# Antibody Fv variants against a polymerase nucleotidyl transferase domain-containing protein

The target is a bacterial polymerase nucleotidyl transferase domain-containing protein.

Target sequence: MDRPDPITILRQSEHALRERGVLHAALFGSVARGDNHPGSDIDIMVEIDPDARITVFDYVELKEYISNLFEGPVDVVNRDGLKSYVAPAATADAVYAF

Starting Fv, with heavy and light chains each numbered sequentially: VH: QVQLQESGPGLVKPSETLSLTCTVSGFSIDNQLLHWVRQAPGKGLEWLGVIDEGLGTAYNTPFTSRLTISVDTSKNQFSLKLSSVTAADTAVYYCARAHNRSFDHWGQGTLVTVSS VL: EIVLTQSPDFQSVTPKEKVTITCRASQSVSTLLHWYQQKPDQSPKLLIKHASTLQSGIPSRFSGSGSGTDFTLTINSLEAEDAATYYCQQSFRSSYTFGQGTKLEIK

In silico complex, binder last:
Amino acid sequence: MDRPDPITILRQSEHALRERGVLHAALFGSVARGDNHPGSDIDIMVEIDPDARITVFDYVELKEYISNLFEGPVDVVNRDGLKSYVAPAATADAVYAF
Amino acid sequence: QVQLQESGPGLVKPSETLSLTCTVSGFSIDNQLLHWVRQAPGKGLEWLGVIDEGLGTAYNTPFTSRLTISVDTSKNQFSLKLSSVTAADTAVYYCARAHNRSFDHWGQGTLVTVSS
Amino acid sequence: EIVLTQSPDFQSVTPKEKVTITCRASQSVSTLLHWYQQKPDQSPKLLIKHASTLQSGIPSRFSGSGSGTDFTLTINSLEAEDAATYYCQQSFRSSYTFGQGTKLEIK
């Protein structure tokens, strides 16, 4: 590969993401399943540490940080913002970096 | 197509609670930063606050004691309540979505008049 | 609170002229400043994001520049449909504020 794949980028970013209040980070969606196309978003799921007490504004900065790790469109999802009946289906194909 | 649409009473009496709903279509609000902005007649834009379902709210300082923003993801809606209104709260109220810190989609706006 | 002050408040302009609107922040907002156009009885429309990035679908005669405290919106070769009020808005850290607006009218 001529550049690190998305899961490797996430794994290499663990320390920086934990400093920004992330407990766990995963790749999901079409990229995680391997059925993506060149225009596909890179779908990233984060689990936020409630003890980090990050604000909405801290989350905006986190999403921006994650987006800048990748070339191309990135969609960042907070797992705690998913509906309880949606979360199992959305996470079924997740590949956790940490 | 992404659309936001405000709805609610156009007339509210002083001291009562102004209540508005924004109905969203074309995207899910589950993981969006959702804002309310208002504009008094002939005046500029004033940011009121933001909600994220997972992380909660932040309000513009003058409104912290009177403003509640909430979300109902099952209806793809979010709402504003502003208590103890006066004539100074007469304005067009907009809901908006932020993407990368800018407001890329706005509702049509709804005029709310506070009058006896 | 970060105060945004626009100049001028009002300008009467001739079509095809170059128009410059400024926005000054009371403290640095880095490049986290955005520009909106609002026509009468319409909602605001995003023109420029992050100081200089043109929003998709906006004509290239619009451009933005600046960082820190001093920002400029430029309309190269004004068209009649550009008569509107223009607002800057900052999104730095824990506050979002708008400038007071600049109204452009056609002579």

All structures and binding outcomes here are computational predictions, and none has been measured.

Trial 1. Light p.Tyr96Phe removes the hydroxyl from a CDR-L3 tyrosine that rests against Phe57, on a helix of the target. Predicted affinity is lower than for the starting design, which is kept. The variant cannot be placed reliably on the target. Since the ring survives the change, the hydroxyl probably matters, although the contacts do not show why.

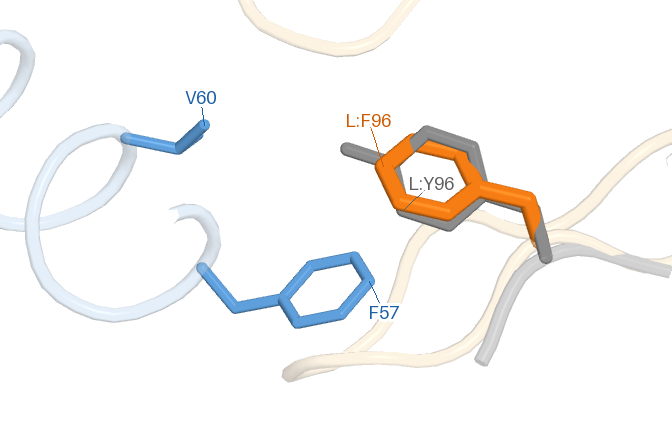
Light p.Tyr96Phe is overlaid on the earlier pose, with the old side chain gray, the new one orange, and target Phe57 and Val60 blue. In every panel, a dashed line is a polar contact in that particular model; some don't hold up in repeat predictions, and the text doesn't count them.

Trial 2. Heavy p.Thr57Val alters a CDR-H2 residue that only grazes target Val56. The score is essentially unchanged, and the starting design stays. Valine makes the same glancing contact, so this position seems too peripheral for a methyl in place of a hydroxyl to matter.

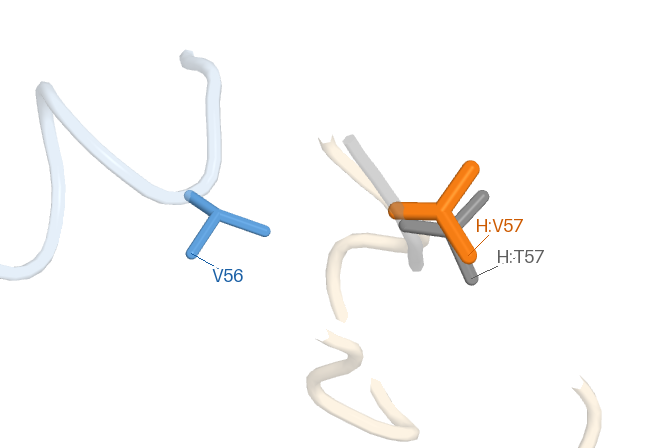
Heavy p.Thr57Val is shown with target Val56.

Trial 3. Heavy p.Val50Tyr/p.Leu55Asn/p.Ala58Lys changes CDR-H2, where Val50 meets target Val56, Leu55 meets target Val56 and Tyr59, and Ala58 meets target Phe57. The calculation disfavors the combination, and it is dropped. No dependable binding geometry emerges. Added bulk, polarity or charge could each disturb this hydrophobic patch, but their effects cannot be separated.

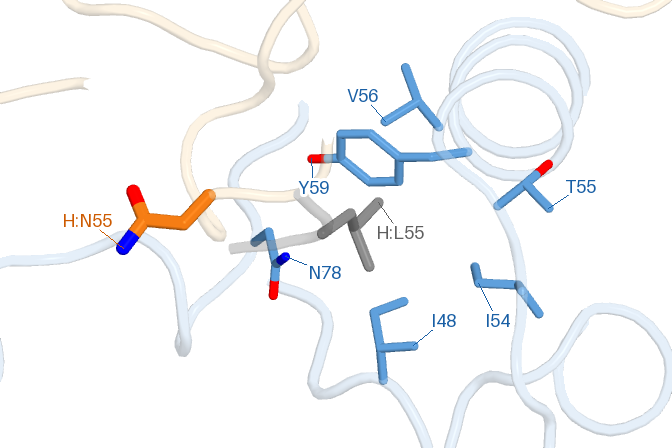
Heavy p.Leu55Asn is overlaid on the earlier pose near target Val56, Tyr59 and Asn78.

Trial 4. Light p.Ser94Ile enlarges a small CDR-L3 residue lying against target Phe57. This variant is a poorer predicted binder than the starting design, so serine stays. Its placement is uncertain, but one possibility is that a branched side chain has too little room beside the target's ring.

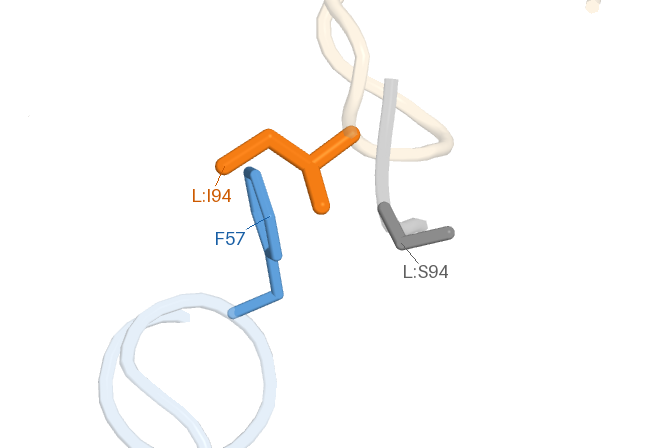
Light p.Ser94Ile is superimposed on the earlier pose beside target Phe57.

Trial 5. Light p.Tyr96Arg puts a flexible, positively charged side chain in place of the ring that contacts target Phe57. It is inferior to the starting design by the score and is set aside. The complex has no well-defined arrangement. Arginine can stack against aromatic rings, but here it apparently cannot reproduce the fit of tyrosine.

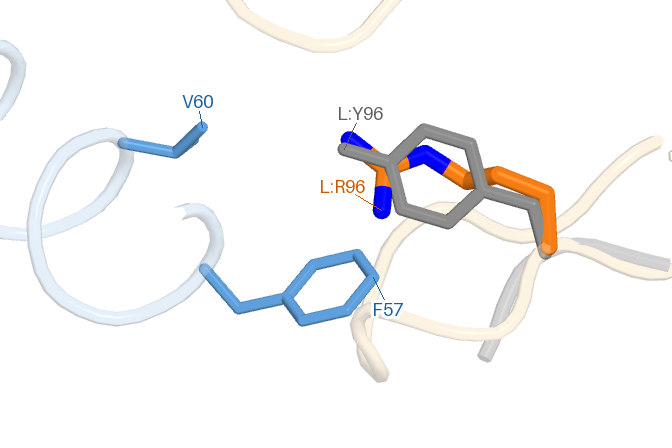
Light p.Tyr96Arg is overlaid on the earlier pose with target Phe57 and Val60.

Trial 6. Heavy p.Val50Trp/p.Asp52Gly/p.Glu53Asp replaces CDR-H2 residues that respectively contact target Val56, lie against target Tyr59 and brush target Gly81. The set is predicted to diminish binding, leaving the starting design in place. Its new contacts cannot be read reliably. Tryptophan may crowd the interface and glycine may loosen the loop, though no single change can be blamed.

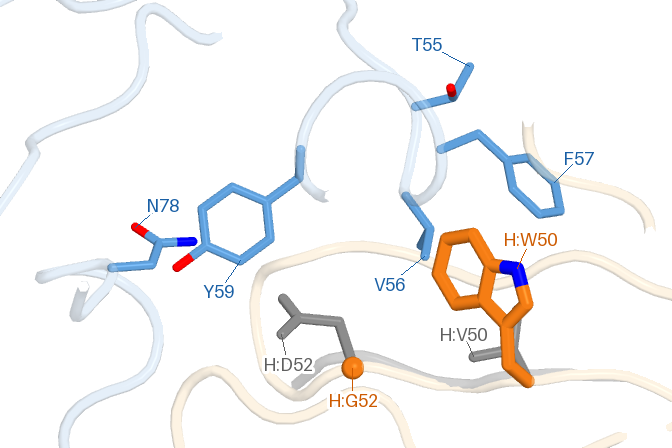
Heavy p.Val50Trp/p.Asp52Gly is overlaid on the earlier pose near target Val56, Phe57 and Tyr59.

Trial 7. Heavy p.Asn31Met affects a CDR-H1 residue that sits against Val77 on a target strand and hydrogen-bonds to the backbone of target Asn78. Predicted affinity is lower, and asparagine is retained. The model finds no convincing orientation for the variant. Methionine lacks the amide that suits an exposed backbone, so loss of that hydrogen bond is a likely cause.

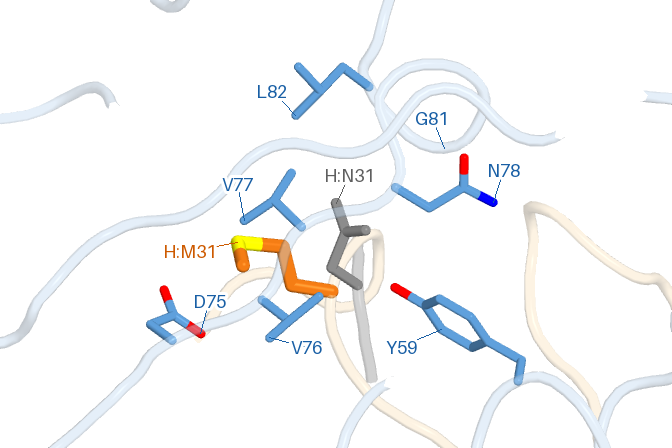
Heavy p.Asn31Met is superimposed on the earlier pose near target Val77, Asn78 and Gly81.

Trial 8. Heavy p.Asp30Trp places a large aromatic group in CDR-H1, where aspartate skims target Gly81 and Lys83. The calculation has no clear preference, so the starting design stays. Tryptophan lies against target Val77, Leu82 and Val86. Extra hydrophobic contact thus need not improve a prediction, and the contacts do not reveal what offsets it.

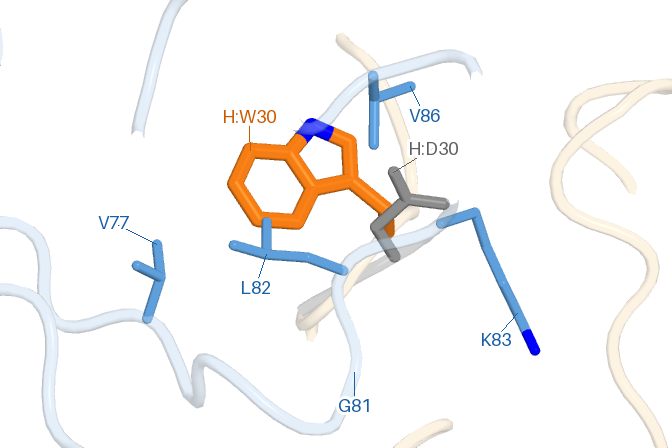
Heavy p.Asp30Trp is shown with target Val77, Gly81, Leu82, Lys83 and Val86.

Trial 9. Heavy p.Leu55Val shortens the CDR-H2 side chain that meets target Val56 and Tyr59. The change is predicted to boost binding, and this variant becomes the best design so far. Valine keeps both partners. The gain may therefore come from fit, with a compact, less flexible hydrophobic group settling more easily against the same surface.

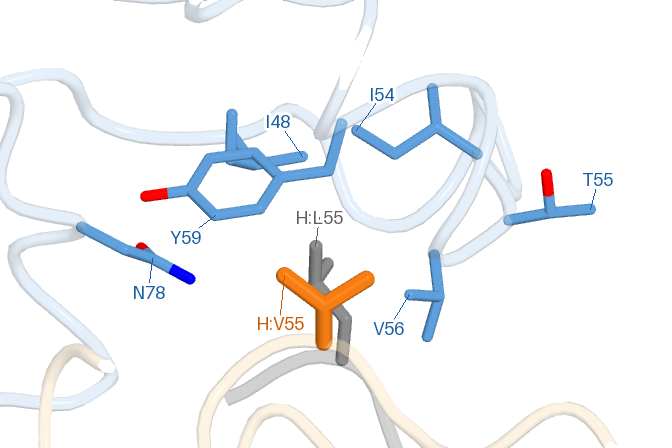
Heavy p.Leu55Val is shown among target Ile54, Val56, Tyr59 and Asn78.

Trial 10. Heavy p.Asn31Tyr/p.Leu33Trp/p.Gly54Leu enlarges three residues. Heavy Asn31 engages target Val77 and Asn78, heavy Leu33 contacts target Val60, and the backbone of heavy Gly54 hydrogen-bonds to target Asn78. Predicted affinity is far lower than for the best design so far, and the set is discarded. No trustworthy complex results. The combined bulk plausibly blocks the close approach that both hydrogen bonds to target Asn78 require.

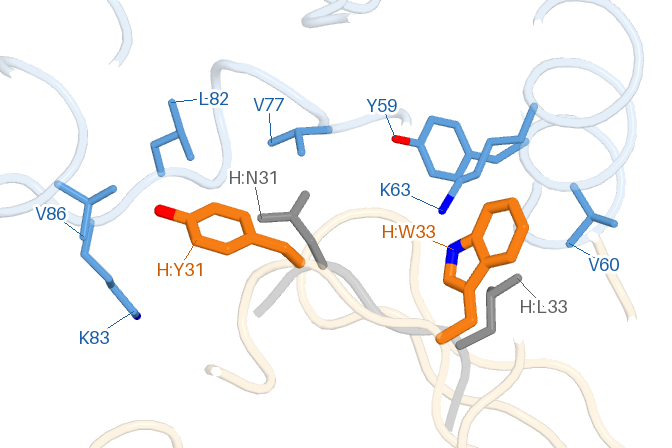
Heavy p.Asn31Tyr/p.Leu33Trp is shown with target Tyr59, Val60, Lys63 and Val77.

Trial 11. Heavy p.Gly56Val/p.Arg101Glu is combined with light p.Tyr96Arg. Heavy Gly56 grazes target Val56, heavy Arg101 in CDR-H3 touches target Val60 and forms a salt bridge with target Glu64, and light Tyr96 meets target Phe57. The calculation strongly disfavors this variant, which is dropped. Its binding geometry is unresolved. Reversing the charge probably turns the salt bridge into repulsion, but the light-chain change was already unfavorable alone, so the loss cannot be assigned to that reversal only.

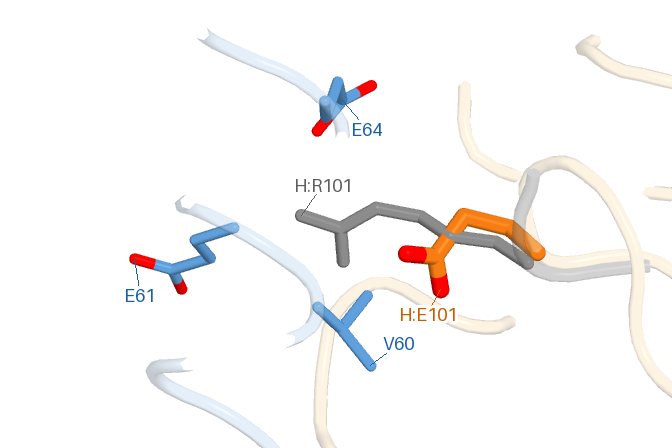
Heavy p.Arg101Glu is overlaid on the earlier pose with target Val60, Glu61 and Glu64.

Trial 12. Heavy p.Ala58Glu lengthens and charges a CDR-H2 residue beside target Phe57. Predicted affinity is about level with the best design so far, and the change is not adopted. Glutamate reaches target Thr55 and Val56 as well as Phe57. The cost of partly shielding its charge from water may cancel the wider contact.

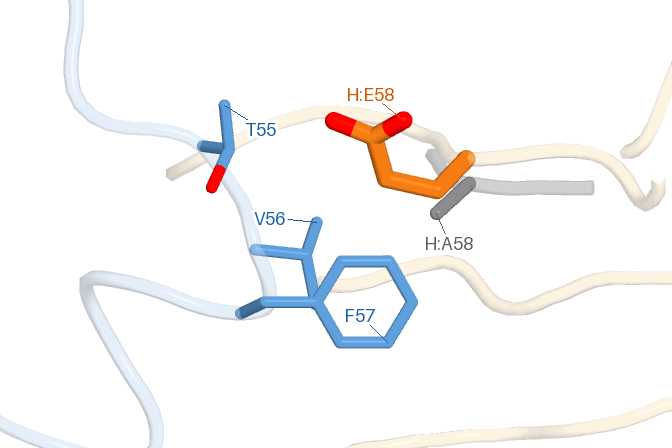
Heavy p.Ala58Glu is shown beside target Thr55, Val56 and Phe57.

Trial 13. Heavy p.Leu33Asp introduces an acid where CDR-H1 leans on target Val60. The result is a poorer predicted binder, so leucine stays. Aspartate forms a salt bridge with target Lys63 but gives up Val60. Hydrophobic cover on this helix appears to be worth more than the new ion pair.

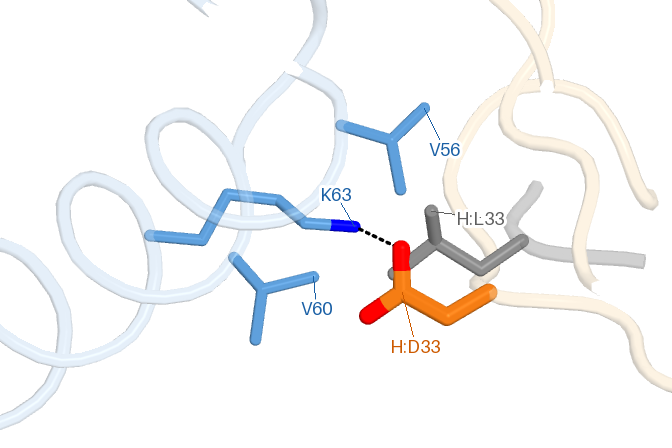
Heavy p.Leu33Asp is shown with target Val56, Val60 and Lys63.

Trial 14. Heavy p.Asp52Tyr puts a ring where a CDR-H2 aspartate adjoins target Tyr59. The score hardly moves, and aspartate is kept. Tyrosine holds that contact, hydrogen-bonds to target Tyr59 and reaches target Asn78, while heavy Arg101 gains close contact with target Glu64. The site seems to accommodate either residue, and the contacts do not explain the absence of a gain.

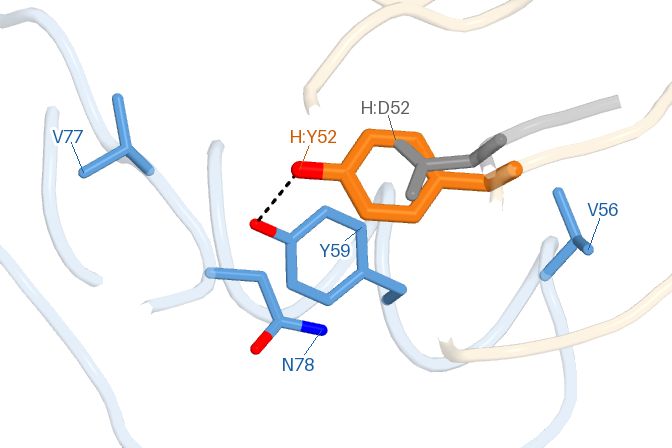
Heavy p.Asp52Tyr is shown with target Val56, Tyr59, Val77 and Asn78.

Trial 15. Heavy p.Asp30Leu replaces an aspartate that now lightly touches the target loop at Gly81, Leu82 and Lys83. Predicted binding is much the same, so the change is left out. Leucine finds target Tyr85, while heavy framework Thr73 loses its contact with target Lys83. As with tryptophan, this edge position seems to exchange partners at little gain or cost.

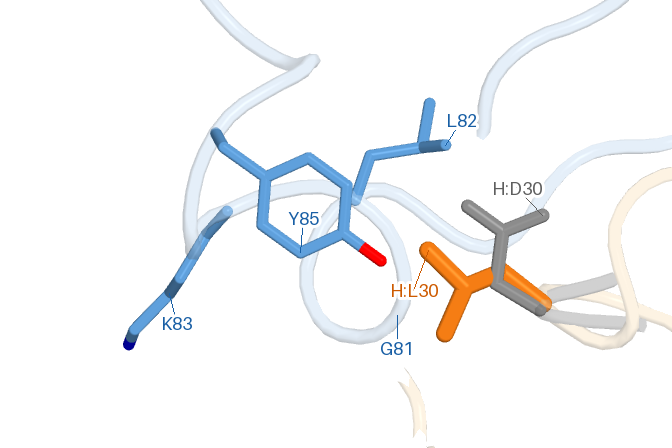
Heavy p.Asp30Leu is shown near target Gly81, Leu82, Lys83 and Tyr85.

Trial 16. Light p.Tyr96Met substitutes a flexible hydrophobic chain for the ring against target Phe57. By the score it is inferior to the best design so far, and tyrosine remains. Methionine makes no lasting contact with the target, although heavy Arg101 settles against target Glu64. Together with phenylalanine and arginine, this suggests that the position needs both the ring and the hydroxyl of tyrosine.

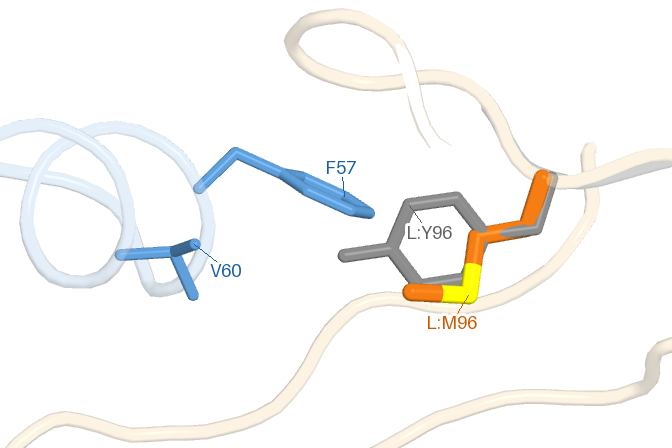
Light p.Tyr96Met is shown with target Phe57 and Val60.

Trial 17. Heavy p.Ala58Glu is combined with light p.Leu32Phe/p.Ser95Gly. Heavy Ala58 contacts target Phe57, light Leu32 in CDR-L1 only just reaches target Glu64, and light Ser95 in CDR-L3 brushes target Phe57. The calculation favors the combination, and all three changes enter the best design so far. Heavy Glu58 spans target Thr55, Val56 and Phe57, light Phe32 rests against target Glu64, and light Gly95 still only skims target Phe57. The glutamate alone was neutral, so the gain probably involves the light-chain changes, perhaps through fuller cover of the helix or a more pliable loop. Neither is tested separately.

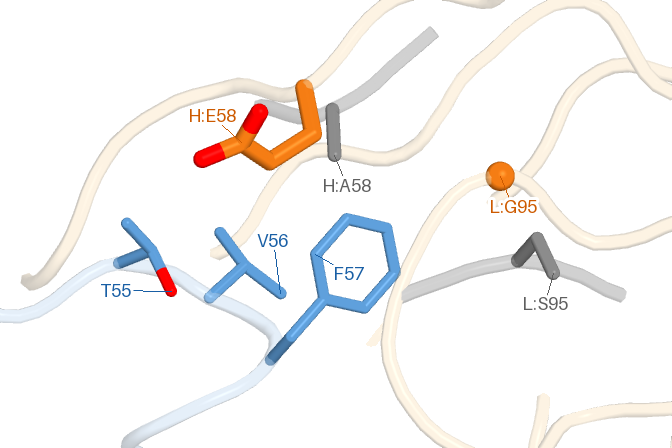
Heavy p.Ala58Glu and light p.Ser95Gly are shown with target Thr55, Val56 and Phe57.

Trial 18. Heavy p.Asn100Ile changes a CDR-H3 residue that has no persistent contact with the target. Predicted affinity is higher than for the best design so far, and the change is kept. Isoleucine lies against target Lys63 and Glu64, and heavy Leu33 now also reaches target Lys63. Lysine and glutamate carry their charges on hydrocarbon stems, which probably offer isoleucine a nonpolar surface.

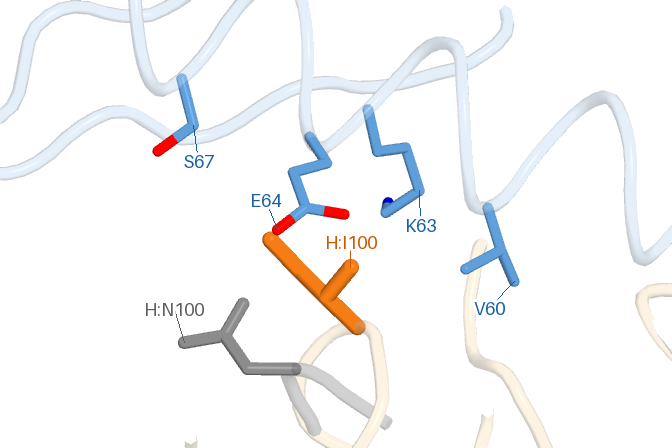
Heavy p.Asn100Ile is shown with target Val60, Lys63, Glu64 and Ser67.

The best design overall carries heavy p.Leu55Val/p.Ala58Glu/p.Asn100Ile and light p.Leu32Phe/p.Ser95Gly. It is a far better predicted binder than the starting design, and its interface is modelled with confidence.

Final sequence: VH: QVQLQESGPGLVKPSETLSLTCTVSGFSIDNQLLHWVRQAPGKGLEWLGVIDEGVGTEYNTPFTSRLTISVDTSKNQFSLKLSSVTAADTAVYYCARAHIRSFDHWGQGTLVTVSS VL: EIVLTQSPDFQSVTPKEKVTITCRASQSVSTFLHWYQQKPDQSPKLLIKHASTLQSGIPSRFSGSGSGTDFTLTINSLEAEDAATYYCQQSFRSGYTFGQGTKLEIK

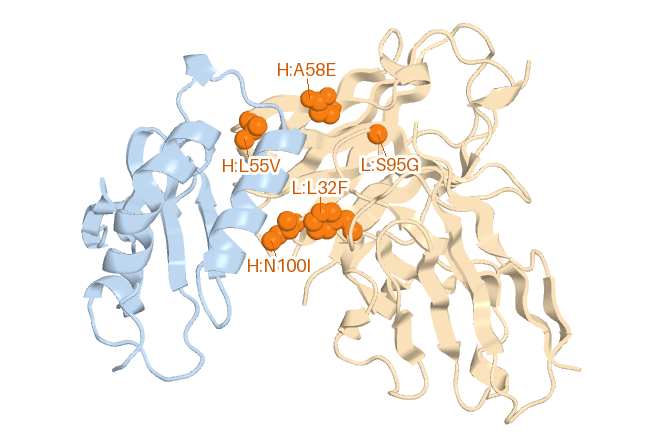
The whole final complex is shown with the target pale blue, the binder pale orange and the side chains that differ from the start as orange spheres.

Against this target, the predictions favor closely fitted, mostly nonpolar cover of the helical residues Val56, Phe57, Tyr59 and Val60. Target Phe57 is surrounded by heavy Trp47 and Glu58 and light Ser94 and Tyr96. Tyrosine is preferred to every replacement tried at light 96, and small serine to isoleucine at light 94. Compact valines at heavy 50 and 55 meet target Val56, and hydrophobic heavy Leu33 covers target Val60. Farther along the helix, a nonpolar side chain at heavy 100 is favored against target Lys63 and Glu64, with light Phe32 also meeting Glu64.

The favored design also holds specific polar contacts. Heavy Arg101 and light Arg93 form salt bridges with target Glu64 and Glu61, respectively. Heavy Asn31 hydrogen-bonds to the target backbone at Asn78 and Gly81, and the backbone of heavy Gly54 bonds to target Asn78. Heavy Asp30 bonds to target Ser84 in the final model, although heavy positions 30, 52 and 57 tolerate the changes tried in earlier designs.

The predictions argue against losing the amide at heavy 31 or trading the hydrophobic contact at heavy 33 for an acid. On the less certain evidence of combined changes, they also discourage large rings at heavy 50, added bulk around target Asn78 and charge reversal at heavy 101.